The binder, an antibody Fv, covers a largely helical, charged surface on an AbrB/MazE/SpoVT family DNA-binding domain-containing protein from Methanosarcinales. Two helical segments form most of the site, with adjoining loops and a strand at its edge.

Target sequence: MVDNEVKDFINREDRDFRVCTSCSGPVLVPLDMARAKPSDIEIKVGDNTLFVSIVMARYTRRIHKSMLDQYMWLLENGQGCELD

Starting Fv: VH: EVQLQESGPSLVKPSQTLSLTCSVTGDPVTSGKGSWIRKFPGNKLEYMGYISKSGDTLYHPSLKSRISITRDTSKNQYYLQLNSVTTEDTATYYCARLPLEYWGQGTSVTVSS VL: DIVLTQSPATLSVTPGDSVSLSCRASQSLDHSLHWYQQKSHESPRLLIKYIKILESGIPSRFSGSGSGTDFTLSINSVETEDFGMYFCQQRLTDLVTFGGGTKLEIK

Here is the predicted structure of the unmutated complex.
Amino acid sequence: MVDNEVKDFINREDRDFRVCTSCSGPVLVPLDMARAKPSDIEIKVGDNTLFVSIVMARYTRRIHKSMLDQYMWLLENGQGCELD
Amino acid sequence: EVQLQESGPSLVKPSQTLSLTCSVTGDPVTSGKGSWIRKFPGNKLEYMGYISKSGDTLYHPSLKSRISITRDTSKNQYYLQLNSVTTEDTATYYCARLPLEYWGQGTSVTVSS
Amino acid sequence: DIVLTQSPATLSVTPGDSVSLSCRASQSLDHSLHWYQQKSHESPRLLIKYIKILESGIPSRFSGSGSGTDFTLSINSVETEDFGMYFCQQRLTDLVTFGGGTKLEIK
């Protein structure tokens, strides 16, 4: 399940995104910050694709708005560690 | 890098149809949402609508009866058609791509008899 | 419709002054408030996205702040190249709307 706020954000950005893990937990990022992996789950969001790491897909059934909020924090404060 | 350039007539008579073209380079028109925005005298901006990657359209409610946004993928162009214009449609018209980072230079259109 | 109200309509300053431009939204925008600059005879230029994230190439004298319905664009030490129109914009919904603009002009 993908929160409506996340779906709307992806549609308005009009590009593909990935949910992966940061130092501070799950985060939604564009593909240039974390490349999609062949093992990722693909979710269609309008005309775009949301990639979900298989690890994240096993532990959460819902892509929460908090992962979008974490992306905004990352943009403001910079990437302090690797994304996976 | 996406580049956009508007073209079309600078003068249109009332009741006629305004037709503008947006030529796109650096990216296919099918790779993003193409948008039209206009700036009125007095510096007010109005988002007119878009055509999506899949060809679906969304229009400003006040223009819905008069506006058409289309594209030609072989020419890599977006089009704006605005029917039954009045002097109130005098504006500078811009094409852009969502999320509105890339804008054309704009084309000035005067509606006058 | 999401209405954005900008104030003041005009702000007359001398180069070197620091200024703040206001944008108030008719409903909460979450992250979806952006700022554009438009100089005379130019296209609008994105300055700040998502309230406070500077676009690449934008000088650090520009900053954004606010949350919910109240947002501010600040320019620390205005330079002569900064004069022009400033617009806030929301993209929370498919129907993008702009504020009425603030004209920054030389005193």

Binder residues are marked HC (heavy chain) or LC (light chain) and numbered sequentially along each chain; unmarked residues belong to the target. Initially, the HC meets Asn11, Asp14, Asp47 and Asn48, while the LC covers Phe9, Arg12, Glu13 and the helical face from Lys65 to Glu76. All structures are predicted, and changes in binding are computed from them rather than measured. Each mutant is compared with its parent, the best design so far.

## Mutant 1

LC p.His31Ala scores below the parent. In CDR-L1, the histidine hydrogen-bonds to Asp69 and rests against Met72, whereas alanine makes no lasting contact. The neighbouring salt bridge from LC Asp30 to Lys65 also disappears. The position appears to need a side chain that reaches the helix.

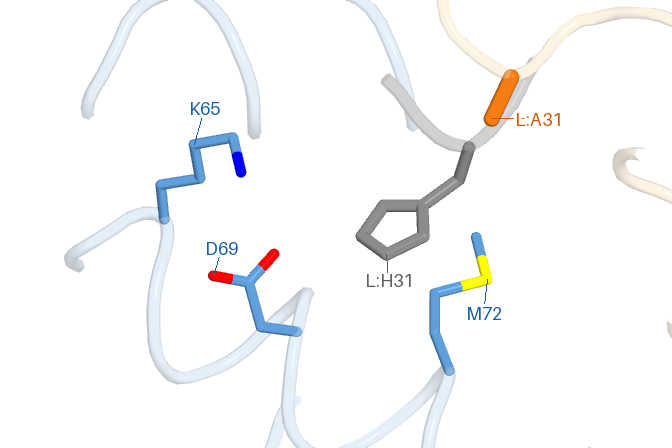
LC p.His31Ala near Lys65, Asp69 and Met72, with the old side chain gray, the new one orange and target residues blue. Each close-up shows one of several predicted models, with close polar atoms joined by dashes; only those that persist from model to model count as bonds in the text.

## Mutant 2

HC p.Ser54Thr with LC p.Lys52Arg scores about level with the parent. In CDR-L2, arginine preserves the lysine's packing and salt bridge with Glu76, suggesting that either cation serves. In CDR-H2, threonine gives up the hydrogen bond to Asp47, with no evident net cost to the pair.

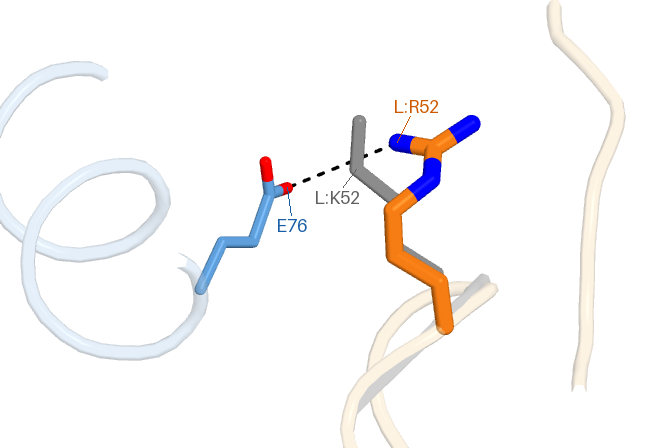
LC p.Lys52Arg beside Glu76.

## Mutant 3

Combining HC p.Lys33His and HC p.Leu98Asp puts the score far below the parent's. The CDR-H1 lysine hydrogen-bonds to the Asn11 backbone and lies against Asp14; the CDR-H3 leucine has no stable contact. The mutant cannot be placed reliably, so lost reach and repulsion from this acidic region are only possible explanations.

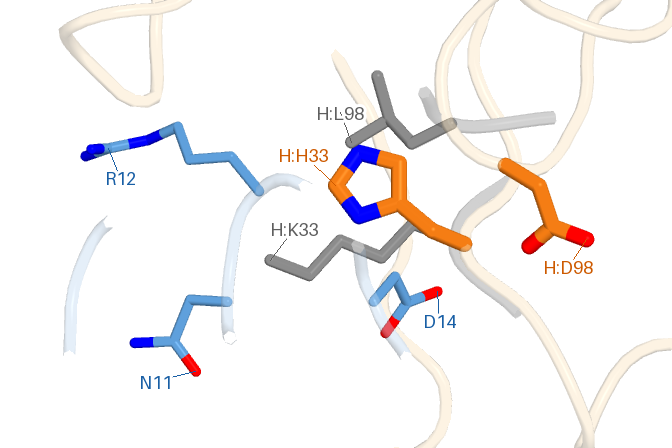
HC p.Lys33His and HC p.Leu98Asp laid onto the parent's pose, with Asn11, Arg12 and Asp14.

## Mutant 4

LC p.Tyr50Phe scores above the parent and is carried forward. The CDR-L2 ring loses its hydrogen bond to Glu13 but still packs against Phe9, Glu13 and Met72, and now meets Leu75. This mostly nonpolar patch seems to suit a ring without a hydroxyl.

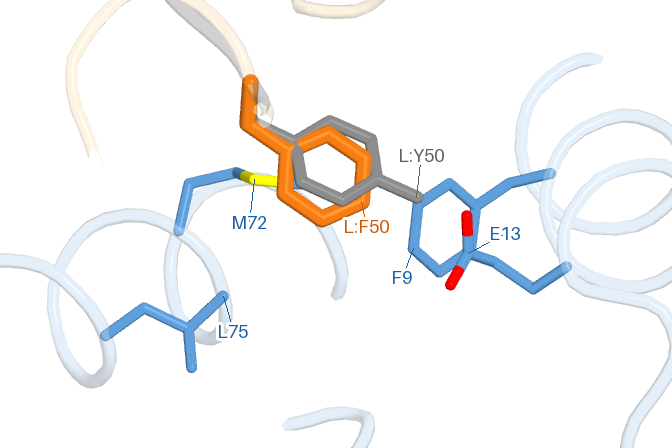
LC p.Tyr50Phe among Phe9, Glu13, Met72 and Leu75.

## Mutant 5

Together, LC p.Arg91Glu and LC p.Asp94Gln score far below the parent. The original CDR-L3 residues form salt bridges with Glu13 and Arg12, respectively. Both bridges vanish, and the new glutamate, although it contacts Arg12, brings a like charge close to Glu13. Disrupted charge pairing is the likely cause.

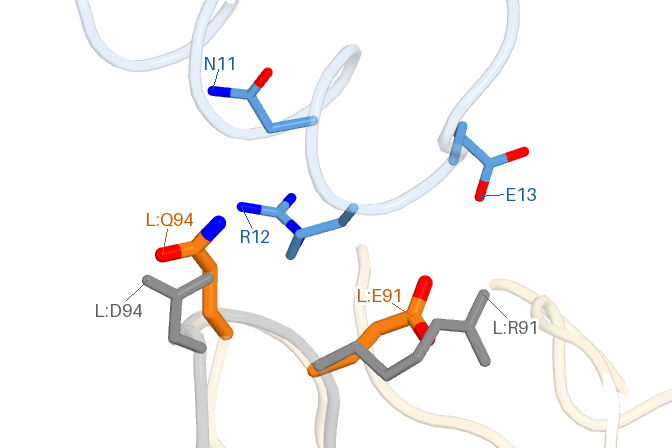
LC p.Arg91Glu and LC p.Asp94Gln with Asn11, Arg12 and Glu13.

## Mutant 6

With LC p.Phe50Val, the score falls far below the parent's. No dependable binding geometry emerges, but valine is probably too short to replace a ring spanning Phe9, Glu13, Met72 and Leu75.

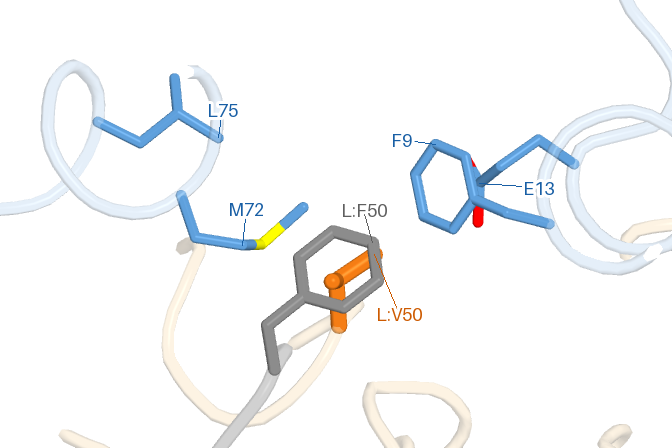
LC p.Phe50Val with Phe9, Glu13, Met72 and Leu75.

## Mutant 7

HC p.Leu98Ile leaves the score essentially unchanged. Leucine only grazes Arg12 and Asp14, and isoleucine only Asp14, consistent with a peripheral position. Elsewhere, LC Arg91 trades its Glu13 salt bridge for a backbone hydrogen bond to Arg12.

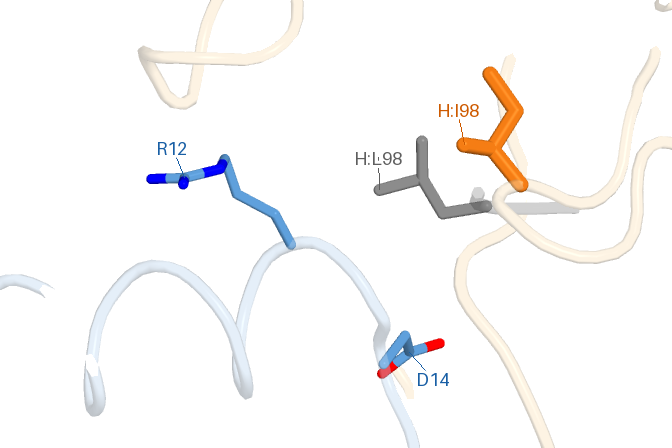
HC p.Leu98Ile near Arg12 and Asp14.

## Mutant 8

LC p.Arg91Glu paired with LC p.Asp94Val scores far below the parent. Glutamate again sits near Glu13, and valine offers no persistent contact in place of the Arg12 salt bridge. The result supports the charge argument of mutant 5 without separating the two positions.

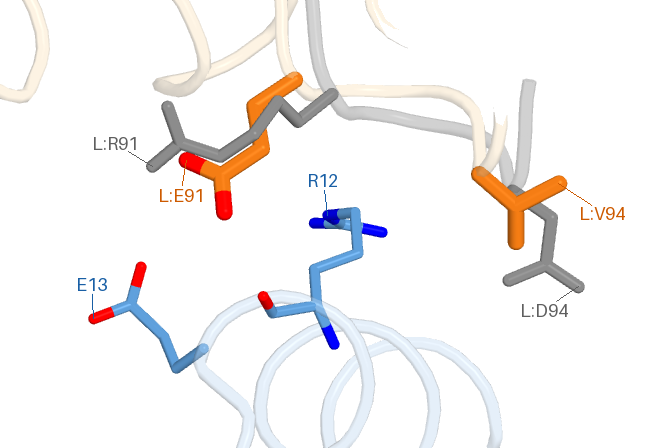
LC p.Arg91Glu and LC p.Asp94Val beside Arg12 and Glu13.

## Mutant 9

The mutant bearing HC p.Pro99Asn and LC p.Thr93Asn scores below the parent. HC Asn99 retains the proline's packing against Glu13, but LC Asn93 loses the threonine's backbone hydrogen bond to Arg12. That loss, or a more flexible CDR-H3, could contribute.

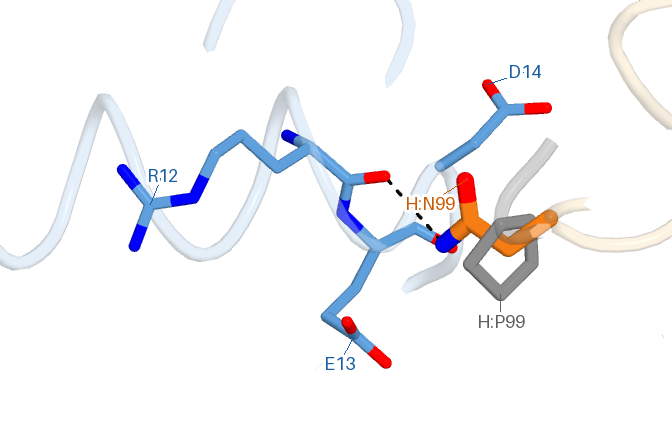
HC p.Pro99Asn with Arg12, Glu13 and Asp14.

## Mutant 10

HC p.Ser52Asn and LC p.Asp30Asn bring the score below the parent's. Either residue at HC position 52 hydrogen-bonds to Asp47. LC Asn30 removes a like charge near Asp69 and bonds to Glu5, but forfeits the Lys65 salt bridge, which may outweigh those gains.

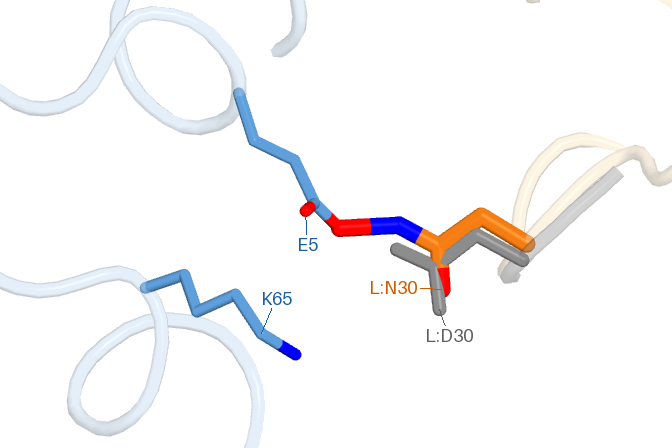
LC p.Asp30Asn with Glu5 and Lys65.

## Mutant 11

HC p.Lys33Ile plus LC p.His31Phe scores far below the parent. Isoleucine keeps the Asp14 contacts but loses the hydrogen bond to the Asn11 backbone. Phenylalanine lies against Phe9 and Met72 but cannot bond to Asp69. Nonpolar packing apparently fails to replace polar contacts at one or both sites.

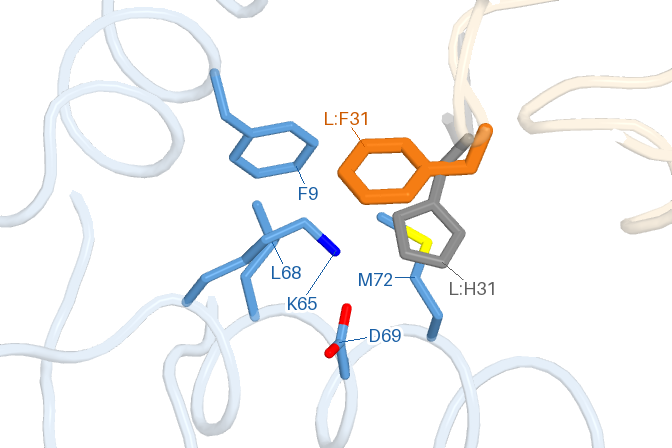
LC p.His31Phe among Phe9, Lys65, Leu68, Asp69 and Met72.

## Mutant 12

On its own, LC p.Arg91Gln scores far below the parent. Glutamine hydrogen-bonds to Arg12, but the Glu13 salt bridge goes, as do the contacts of LC Phe50 with Glu13 and LC Asp30 with Lys65. Since mutant 7 tolerates losing the Glu13 bridge, arginine probably matters more broadly, through its charge and its support of nearby contacts.

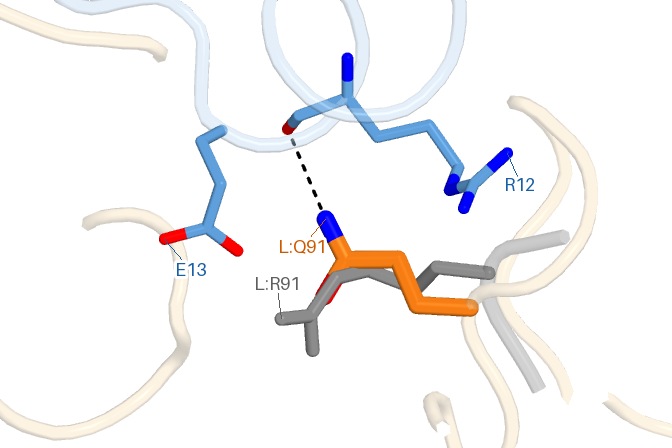
LC p.Arg91Gln beside Arg12 and Glu13.

## Mutant 13

HC p.Lys33Arg and LC p.Leu92Tyr lift the score above the parent's, and both are retained. Arginine keeps the lysine's contacts and adds a hydrogen bond to Asn11. LC Tyr92 bonds through its backbone to Arg12, which the parent's leucine only brushes. LC Arg91 again exchanges its Glu13 bridge for a backbone bond to Arg12. Either substitution could account for the gain.

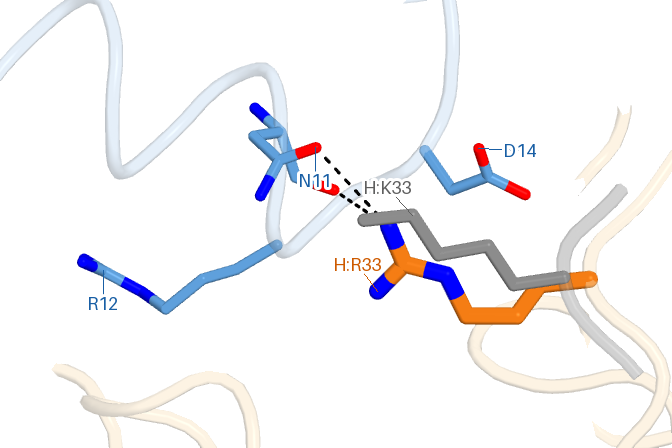
HC p.Lys33Arg with Asn11, Arg12 and Asp14.

## Mutant 14

HC p.Ser54His scores below the parent. Histidine presses against Asp47 instead of hydrogen-bonding to it. Threonine also loses this bond in mutant 2 without a net penalty, so the ring's bulk may be the problem.

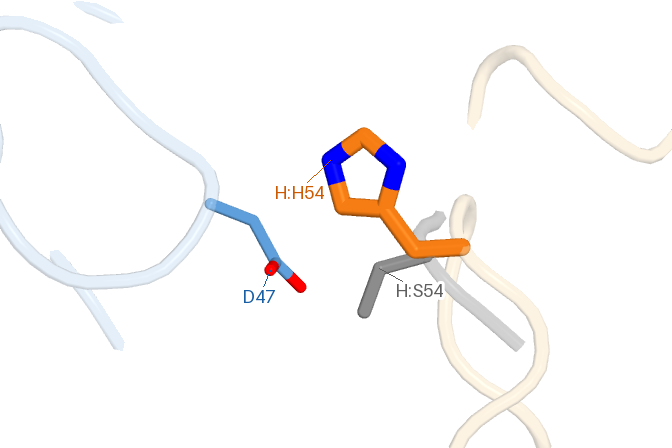
HC p.Ser54His beside Asp47.

## Mutant 15

With HC p.Ser52Thr and LC p.Thr93Asn, the design scores far below the parent. HC position 52 remains in marginal contact with Asp47, while LC Asn93 gains a backbone bond to Arg12 and LC Arg91 regains its Glu13 bridge. HC Arg33 loses its bond to the Asn11 backbone. These mixed changes do not readily explain so large a drop.

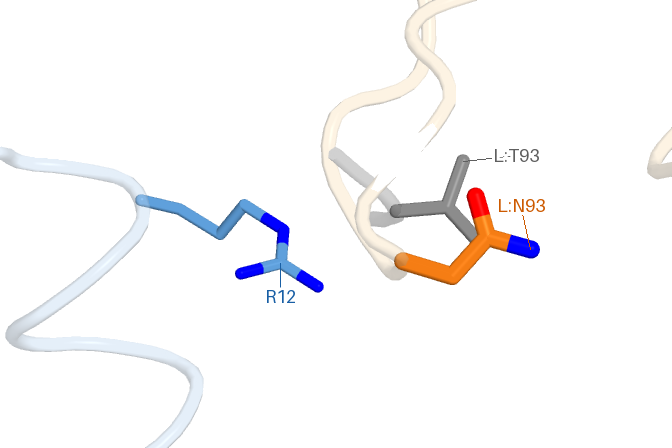
LC p.Thr93Asn beside Arg12.

## Mutant 16

The combination of HC p.Lys53His and LC p.Ser32Asn scores far below the parent. Histidine replaces the Asp14 salt bridge with a hydrogen bond and loses the bond to Asn48, while HC Ser54 loses its bond to Asp47. LC Asn32 packs more closely against Arg12 than serine does. A weakened CDR-H2 polar network is a plausible cause.

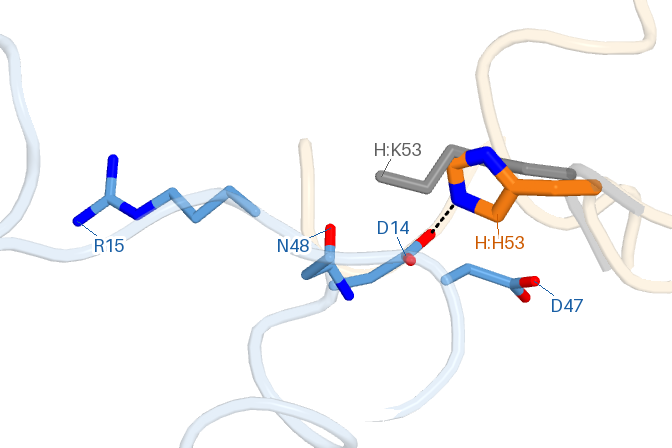
HC p.Lys53His with Asp14, Arg15, Asp47 and Asn48.

## Mutant 17

HC p.Leu98Gly with LC p.His31Tyr scores above the parent, and both are kept. Tyrosine preserves the Asp69 hydrogen bond and Met72 contact while adding packing against Asp69. Glycine, like leucine, only skims Asp14. Elsewhere, HC Ser52 bonds to Asp47 and LC Arg91 bridges to Glu13, though HC Lys53 loses its Asp14 bridge. Fuller packing by tyrosine may help, but an indirect effect of glycine is also possible.

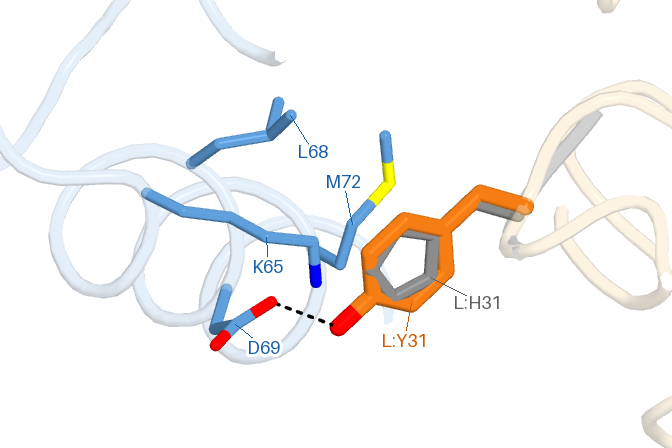
LC p.His31Tyr with Lys65, Leu68, Asp69 and Met72.

## Final design

Mutant 17 is the best design overall and scores far above the starting Fv, with a confidently predicted interface. It carries HC p.Lys33Arg, HC p.Leu98Gly, LC p.His31Tyr, LC p.Tyr50Phe and LC p.Leu92Tyr.

Final Fv: VH: EVQLQESGPSLVKPSQTLSLTCSVTGDPVTSGRGSWIRKFPGNKLEYMGYISKSGDTLYHPSLKSRISITRDTSKNQYYLQLNSVTTEDTATYYCARGPLEYWGQGTSVTVSS VL: DIVLTQSPATLSVTPGDSVSLSCRASQSLDYSLHWYQQKSHESPRLLIKFIKILESGIPSRFSGSGSGTDFTLSINSVETEDFGMYFCQQRYTDLVTFGGGTKLEIK

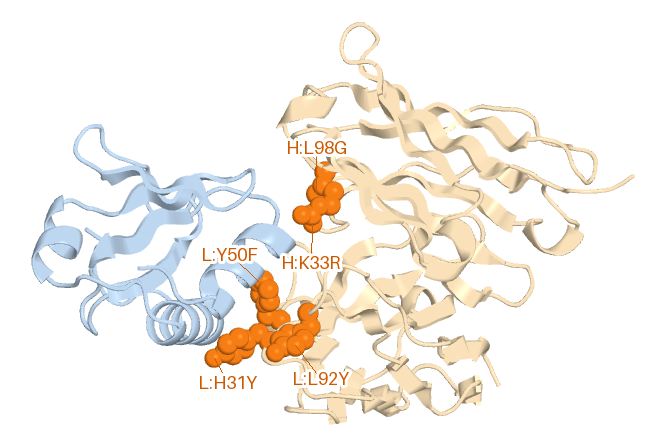
The final complex, with the target pale blue, the binder pale orange and side chains that differ from the start as orange spheres.

## What the predictions favor

Over the helix bearing Met72, the predictions favor two kinds of aromatic residue. LC position 50 suits phenylalanine against Phe9, Met72 and Leu75, whereas LC position 31 suits a ring that can also hydrogen-bond to Asp69, such as tyrosine or histidine.

Around these rings, predicted binding benefits from complementary charge. The clearest case is LC Arg91 near Glu13. Paired substitutions suggest keeping LC Asp94 opposite Arg12, LC Asp30 opposite Lys65 and a cation at LC position 52 opposite Glu76. On the HC, the favored designs have a long, basic donor at position 33 for the Asn11 backbone, lysine at position 53 among Asp14, Asp47 and Asn48, and small hydroxyl-bearing residues beside Asp47. HC position 98 appears more permissive.

The predictions disfavor small side chains at LC positions 31 and 50, replacement of LC Arg91, and histidine at HC position 54. Asparagine at LC position 93 and histidine or isoleucine at HC position 33 also warrant caution, although each appears only alongside another substitution.